# Fitting an antibody to a charged face of a BON domain protein

How does a binder grip a surface that water already suits well? This site, on a BON domain-containing protein from Streptosporangiaceae, spreads arginines and glutamates across a helix and nearby strands and loops. Covering these groups strips away water, a cost that must be repaid with salt bridges, hydrogen bonds and close packing.

The target sequence: METPQYVAARVQRALAEDDRTNELGIRVDVRGDQVYLRGQVPCDERRHLIEAVAREAAPGLTVHNEIRLLEVHEPGEEEHL

The starting antibody Fv: VH: QVQLQESGAEVMKPGASVKISCKATGYTLISSYLEWVKQRPGHGLEWIGEIDPEFGSTYYNEKFKGKATFTADTSSNTAYMQLSSLTSEDSAVYYCARGTGVFLYWGQGTTLTVSS VL: DIELTQSPATLSVTPGDSVSLSCRASQSVDIGLHWYQQKSHESPRLLIKYVSLSQSGIPSRFSGSGSGTDFTLSINSVETEDFGMYFCQQGLEIPITFGGGTKLEIK

Predicted structure:
């Protein structure tokens, strides 16, 4: 089992590598075998996709999806990170 | 598009305090960590610390504890760094940056000059 | 604290040359290594994140490689707009630290 910091970095890299999850500001906190995902995203589809990416990047760890839905502030544009 | 607009250049006397602002546009401040970085002329980059604007929790580089204080105003989408008890060693360009462990977008920098 | 040592301190090159910039960490940073360019009187600009992932809008002539403690930023066929300072940065462990930089200048 890798150190928590290495796991967190690999999850972050996986999120950065996927154009659909890139630059969403997701905080990744790893404590023991637990992974906590925090942040805000514009829709539930994105929230589930981030969880899926994190689970693939951290096999065998428990993923807690604490990401919330972000209220849209700029009509006609998606939230950019 | 993501932009971080810092407040303008400051000229201060030793012993004073200054507050630098960093206004975010193109994203909601609470959706990411905000970092603060110091660069002295002709020198490298020093990480001052970070704030999680969602909860107001802060982490300071030990070198800057007691020197720097971070706050955020989520209603104005603006972060602040206060530097206290200024000395000539505080003369530098100060950046805010958005990112979690990597600095994705940077403010334009605020030049601080501390002179008697 | 994790110290990042960049070499060389200065690289003098002719446009069209290909170059490599080195960053060595005092202990493993795994994949938590990033590269920035800073031109005179400008803010740093992220080039490469997590060793090898190019930031959006960065020319393909920039690439990164390495792992653990030894990392390289490569510039294939340097252009005149490329000269300036280049910094590596680790984000794995607090405090976050930067290398001292490599100045890329035209011969």
């Amino acid at each position: 089992m890798e150190t928590p910091q290495y796991v967190a970095a690999r999850v972050q890299r996986a999120l950065a590598e996927d154009d659909r999850t890139n630059e969403l500001g997701i905080r990744v906190d790893v404590r023991g075998d637990q992974v906590y995902l925090r942040g805000q995203v514009p829709c539930d589809e994105r929230r589930h996709l981030i969880e899926a990416v994190a689970r693939e990047a951290a096999p065998g760890l428990t993923v807690h999806n604490e990401i919330r839905l972000l209220e849209v502030h700029e009509p006609g544009e998606e939230e950019h990170l | 598009q993501v932009q971080l607009q810092e407040s303008g250049a400051e000229v201060m006397k030793p012993g004073a305090s200054v507050k630098i602002s960093c206004k975010a546009t193109g994203y909601t401040l609470i959706s990411s960590y905000l970092e603060w970085v110091k660069q002295r002329p002709g020198h490298g980059l020093e990480w001052i610390g970070e704030i999680d604007p969602e909860f107001g929790s802060t982490y300071y580089n030990e070198k800057f504890k007691g020197k720097a204080t971070f706050t955020a105003d989520t209603s104005s989408n603006t972060a602040y760094m206060q530097l206290s008890s200024l000395t000539s060693e505080d003369s530098a360009v100060y950046y805010c940056a958005r990112g979690t462990g990597v600095f994705l977008y940077w403010g334009q920098g605020t030049t601080l000059t501390v002179s008697s | 604290d994790i110290e990042l040592t960049q070499s060389p301190a200065t690289l003098s090159v002719t446009p069209g040359d290909s170059v490599s910039l080195s960053c060595r960490a005092s202990q493993s940073v795994d994949i938590g290594l990033h590269w920035y360019q800073q031109k005179s009187h400008e803010s740093p600009r992220l080039l490469i994140k997590y060793v090898s992932l190019s930031q959006s809008g960065i020319p393909s002539r920039f690439s990164g490689s390495g792992s653990g403690t030894d990392f390289t930023l490569s510039i294939n066929s340097v252009e005149t707009e490329d000269f300036g300072m280049y910094f590596c940065q680790q984000g794995l462990e607090i405090p976050i630290t930067f290398g001292g930089g490599t100045k890329l200048e035209i011969k």

All structures and binding effects here are computed predictions, not experimental measurements. H: and L: mark the antibody's heavy and light chains, each numbered sequentially, and target residues have no prefix. Each variant is made from the best design so far, initially the starting antibody.

## 1. H:I30T

Predicted binding after H:I30T is far weaker. H:I30, in CDR-H1, rests against Q40 and makes a backbone hydrogen bond to R27. Threonine is smaller and more polar, but the variant has no reliable bound structure, so contacts cannot explain the loss.

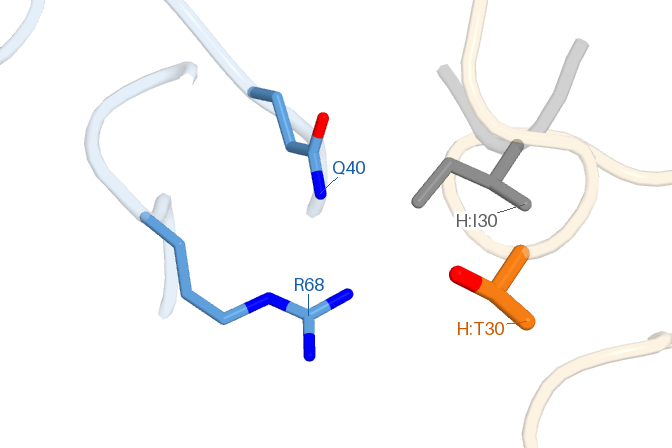
H:I30T near Q40 and R68, with the old side chain gray, the new one orange and target residues blue. Each close-up shows one of several predicted models, with close polar atoms joined by dashes; only those that persist from model to model count as bonds in the text.

## 2. H:D52S

The H:D52S variant is predicted to bind far less strongly than the best design so far. H:D52, in CDR-H2, forms salt bridges with R27 and R38. With neutral serine, no dependable complex emerges, plausibly because these arginines lose a countercharge.

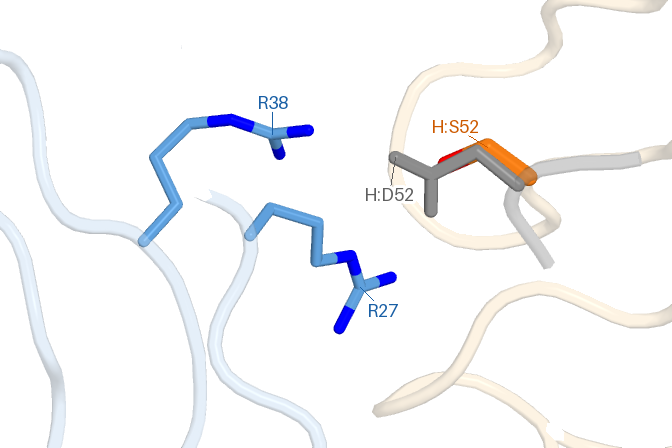
H:D52S laid onto the earlier pose, with R27 and R38.

## 3. L:I31G

The computed effect of L:I31G on binding is strongly detrimental. This CDR-L1 isoleucine lies against A9, R10 and R13 on the helix. Glycine removes the side chain and adds flexibility, either of which could explain why the antibody's placement becomes uncertain.

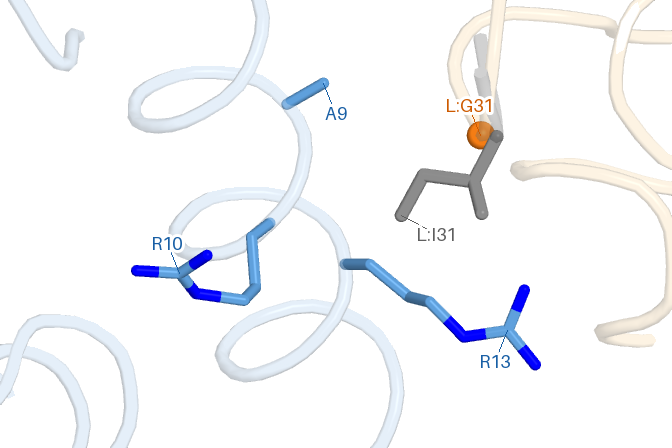
L:I31G beside A9, R10 and R13.

## 4. H:S32N

Modelled binding after H:S32N is much weaker. The CDR-H1 serine only grazes G25 and R27. Asparagine adds a hydrogen bond to the G25 backbone, and H:T100 now meets R27. However, H:I30 and H:S31 lose their backbone hydrogen bonds to R27, and H:Y105 loses its packing against E23. The new bond seems to cost more than it contributes.

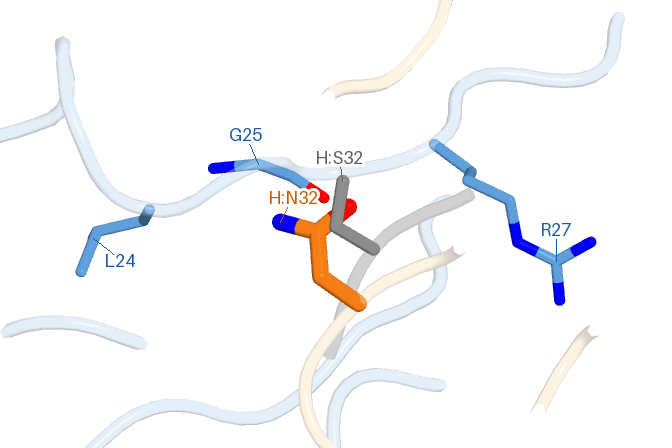
H:S32N with L24, G25 and R27.

## 5. H:Y27N, H:L104N and L:L92N

With H:Y27N, H:L104N and L:L92N, the antibody is expected to bind far less strongly. H:Y27 has no lasting target contact, whereas H:L104 leans on E23 and L:L92 on Q5 and Y6. The variant cannot be placed reliably. Lost leucine packing is a plausible cause, but the edits cannot be judged separately.

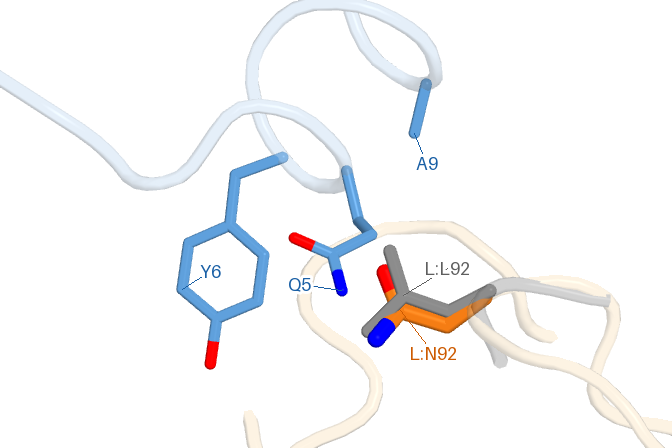
L:L92N laid onto the earlier pose, with Q5, Y6 and A9.

## 6. L:Y50R

The predicted effect of L:Y50R on binding is severely detrimental. This CDR-L2 tyrosine covers Q12, R13 and A16 and makes a backbone hydrogen bond to R13. Arginine gives no convincing complex, perhaps because it replaces a broad ring with a positive charge beside R13.

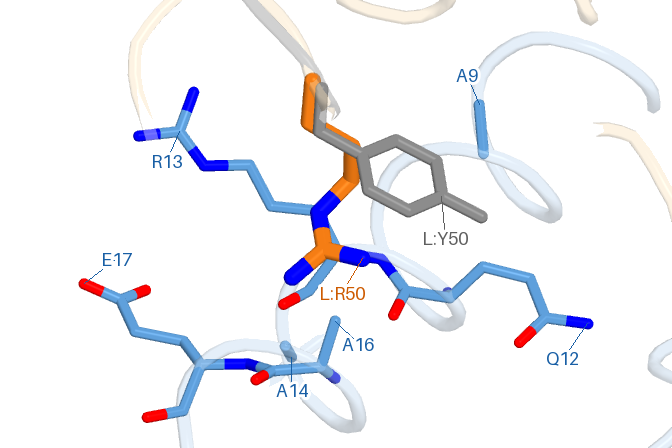
L:Y50R laid onto the earlier pose, with helix residues including Q12, R13 and A16.

## 7. H:T28V, H:T100F and L:L53A

Computed binding after H:T28V, H:T100F and L:L53A is far weaker. H:T28 only brushes L70 and H73, and H:T100 skims Q12, G25 and I26, while L:L53 sits against R13, A16 and E17. Phenylalanine may crowd the target and alanine may leave a gap, but no trustworthy structure is available to distinguish these possibilities.

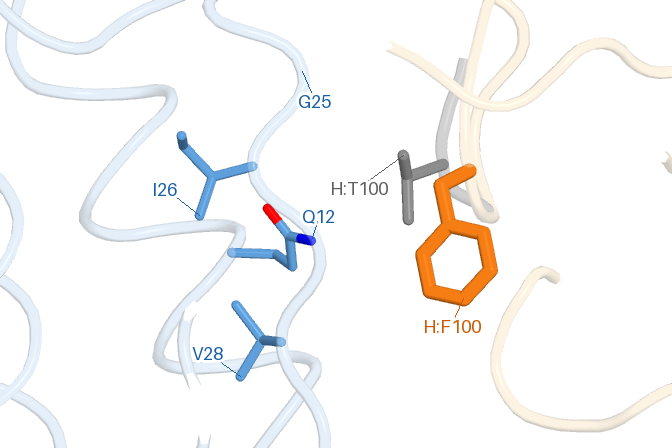
H:T100F laid onto the earlier pose, with Q12, G25, I26 and V28.

## 8. H:G26D, H:R98Q and L:L92V

The variant carrying H:G26D, H:R98Q and L:L92V is predicted to bind much less strongly. Beforehand, H:G26 scarcely reaches E74, H:R98 hydrogen-bonds to the E23 backbone, and L:L92 contacts Q5 and Y6. Afterwards the binding geometry is unresolved. Shorter side chains at H:98 and L:92 might fall short of their partners.

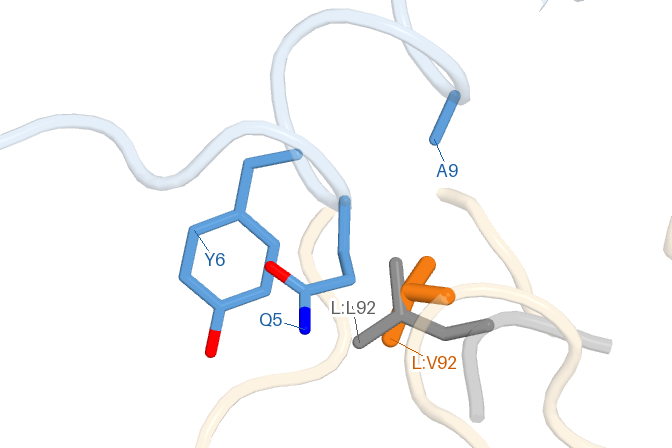
L:L92V with Q5, Y6 and A9.

## 9. H:T28V, H:R98V and L:L53R

The modelled effect of H:T28V, H:R98V and L:L53R on binding is strongly detrimental. H:T28 is peripheral, but valine cannot reproduce the bond from H:R98 to the E23 backbone. Arginine at L:53 also brings charge where leucine lay against R13, A16 and E17. Either could matter, though the variant's own contacts are uncertain.

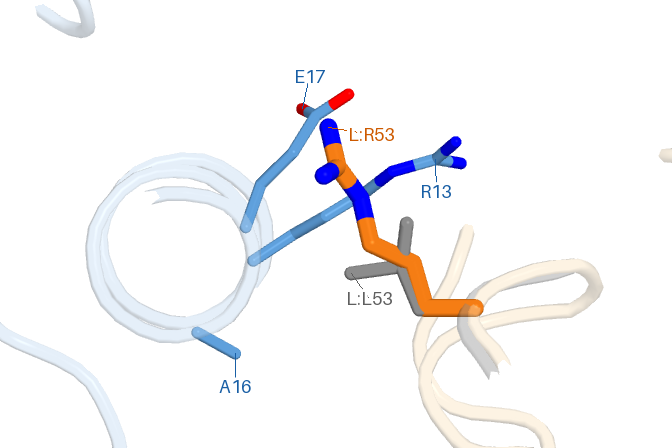
L:L53R laid onto the earlier pose, with R13, A16 and E17.

## 10. H:S32D

Predicted binding after H:S32D is weaker. An acid near R27 might seem attractive, yet the antibody docks differently, with the aspartate grazing Q5 and R31 where serine grazed G25 and R27. A nearby opposite charge does not guarantee a salt bridge.

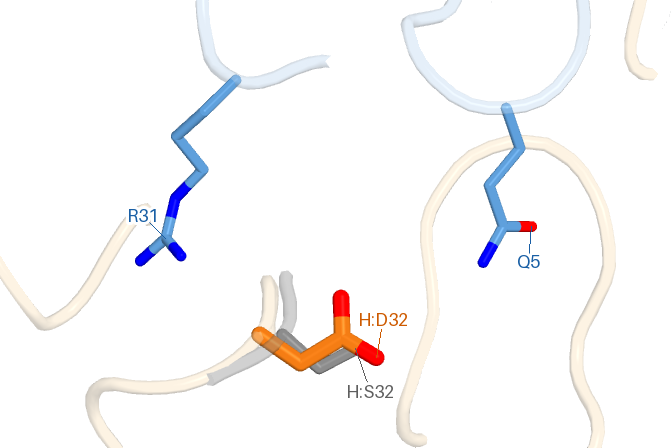
H:S32D with Q5 and R31, the old binder laid onto the new pose.

## 11. H:Y27R

The H:Y27R variant is computed to bind far less strongly than the best design so far. Tyrosine makes no persistent target contact, and arginine only just reaches V72. Yet the backbone bonds from H:I30 and H:S31 to R27 disappear, as does the bond from H:R98 to E23. The tyrosine may therefore support the shape of the binding loops.

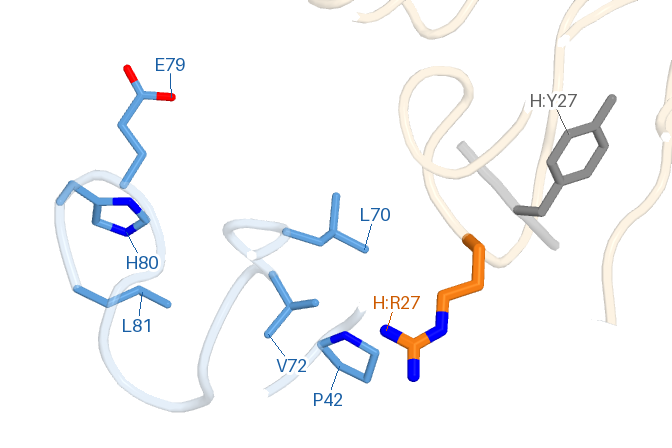
H:Y27R with target residues including P42, L70 and V72.

## 12. H:S31R, H:D52E and L:D30V

The expected effect of H:S31R, H:D52E and L:D30V on binding is severely detrimental. H:S31 makes a backbone bond to R27, H:D52 pairs with R27 and R38, and L:D30 pairs with R10 while touching Y6. The edits add a positive charge, lengthen one acid and remove another, leaving no reliable complex. Together they probably match the target's arginines less well.

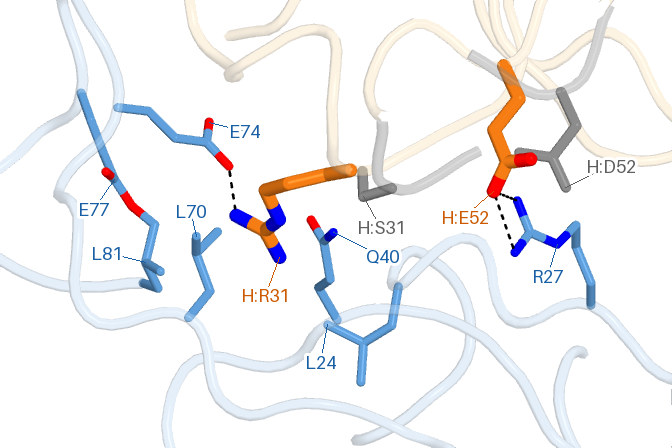
H:S31R and H:D52E with target residues including L24, R27 and Q40.

## 13. L:L92V

Modelled binding after L:L92V alone is far weaker. In CDR-L3, valine keeps leucine's contact with Q5 but loses Y6, suggesting that reach matters here. H:S31 also loses its backbone bond to R27. This edit could account for the loss in variant 8, although the accompanying edits there may also be harmful.

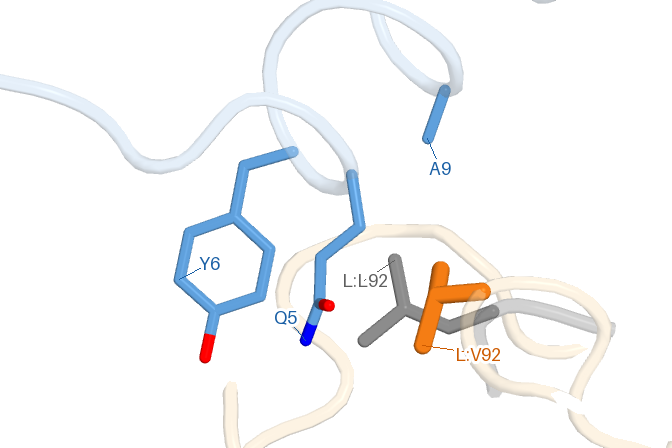
L:L92V beside Q5, Y6 and A9.

## 14. L:I31V

The L:I31V variant is predicted to bind more strongly, and it becomes the best design so far. Valine rests against A9, R10 and R13 just as isoleucine does, while H:E54 loses its salt bridge to R27. These contacts do not explain the gain. Taken with the glycine result, it suggests that a compact nonpolar side chain fits this spot.

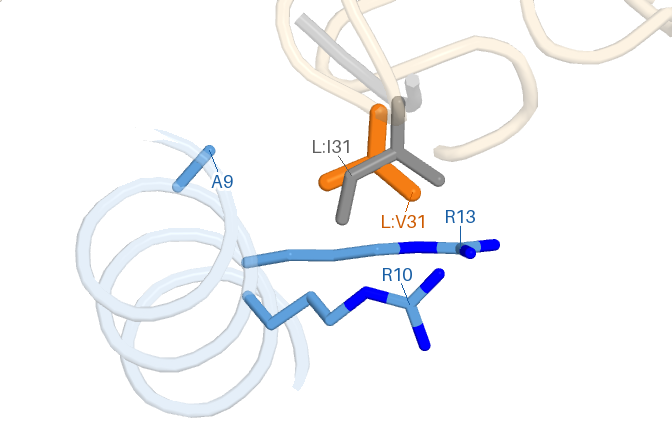
L:I31V beside A9, R10 and R13.

## 15. H:S32P, H:L104W and L:Q55M

With L:I31V carried forward, the computed effect of H:S32P, H:L104W and L:Q55M on binding is strongly detrimental. Proline keeps only a glancing contact with G25, tryptophan meets G25 where leucine met E23, and methionine loses glutamine's hydrogen bond to E23. The bond from H:R98 to E23 also goes, along with the backbone bonds from H:I30 and H:S31 to R27. Disruption around E23 and R27 probably explains the result, though no single edit can be blamed.

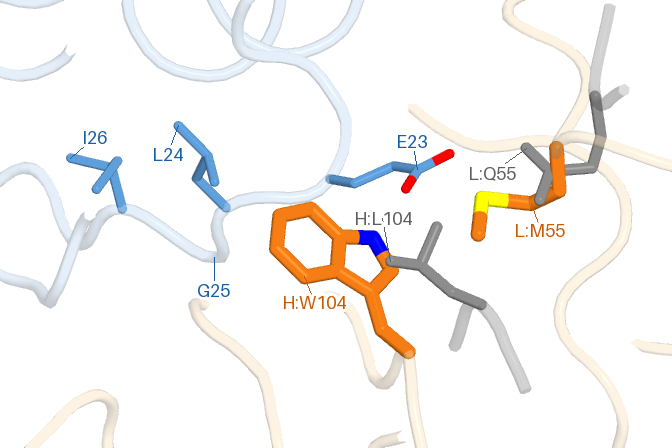
H:L104W and L:Q55M with E23, L24, G25 and I26.

## 16. H:I30T, H:Y33T and H:T100V

Predicted binding after H:I30T, H:Y33T and H:T100V is stronger, and all three edits are kept. H:T30 retains the backbone bond to R27 and trades packing against Q40 and L70 for a hydrogen bond to Q40. H:T33 hardly reaches R27, giving up tyrosine's packing there and its hydrogen bond to R38. H:V100 settles against G25, which threonine only skimmed. H:E54 regains its salt bridge to R27 and loses a hydrogen bond to Q40.

No edit can take the credit alone. H:I30T is very harmful in variant 1, so its effect appears to depend on the surrounding sequence.

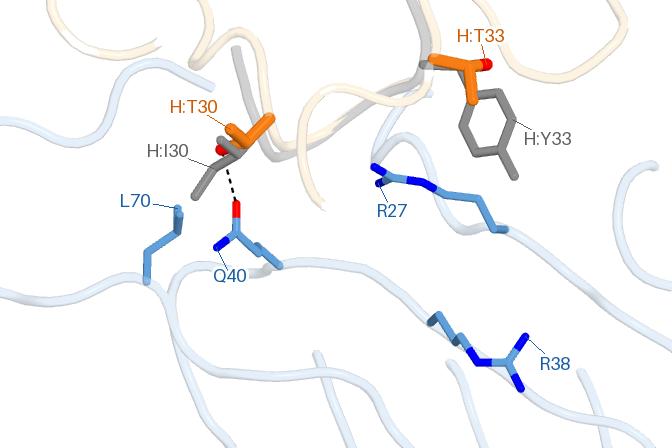
H:I30T and H:Y33T with R27, R38, Q40 and L70.

## The resulting design

The best design overall combines L:I31V, H:I30T, H:Y33T and H:T100V. It is predicted to bind far more strongly than the starting antibody, with a confidently modelled interface.

Its sequence: VH: QVQLQESGAEVMKPGASVKISCKATGYTLTSSTLEWVKQRPGHGLEWIGEIDPEFGSTYYNEKFKGKATFTADTSSNTAYMQLSSLTSEDSAVYYCARGVGVFLYWGQGTTLTVSS VL: DIELTQSPATLSVTPGDSVSLSCRASQSVDVGLHWYQQKSHESPRLLIKYVSLSQSGIPSRFSGSGSGTDFTLSINSVETEDFGMYFCQQGLEIPITFGGGTKLEIK

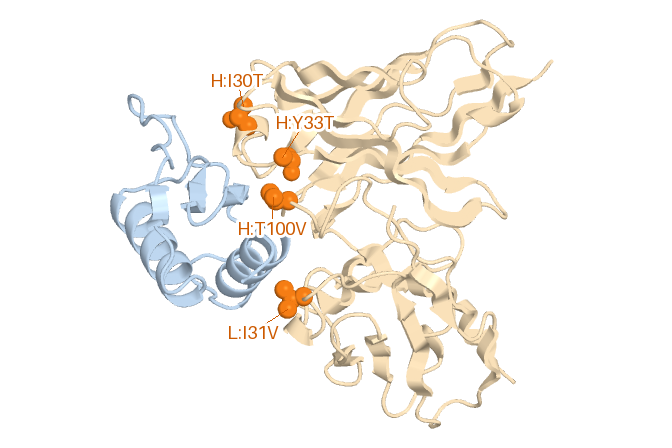
The final complex, with the target pale blue, the binder pale orange and side chains that differ from the start as orange spheres.

## What this target wants

Along the helix, the predictions favor well-fitted packing: compact valine at L:31, an aromatic ring at L:50, and leucine's reach at L:92. L:L53 extends that surface, and L:D30 supplies a countercharge for R10.

Around R27, they favor acids at H:52 and H:54 and a CDR-H1 shape that preserves the backbone bonds from H:30 and H:31. E23 is held by H:R98, H:L104, H:Y105 and L:Q55. Threonines at H:30 and H:33 with valine at H:100 are favored as a set, alongside L:V31.

The predictions disfavor stripping away helix packing, placing arginine beside R13, neutralizing H:D52, and replacing H:Y27 or H:S32, which make little target contact but appear to support the residues that do.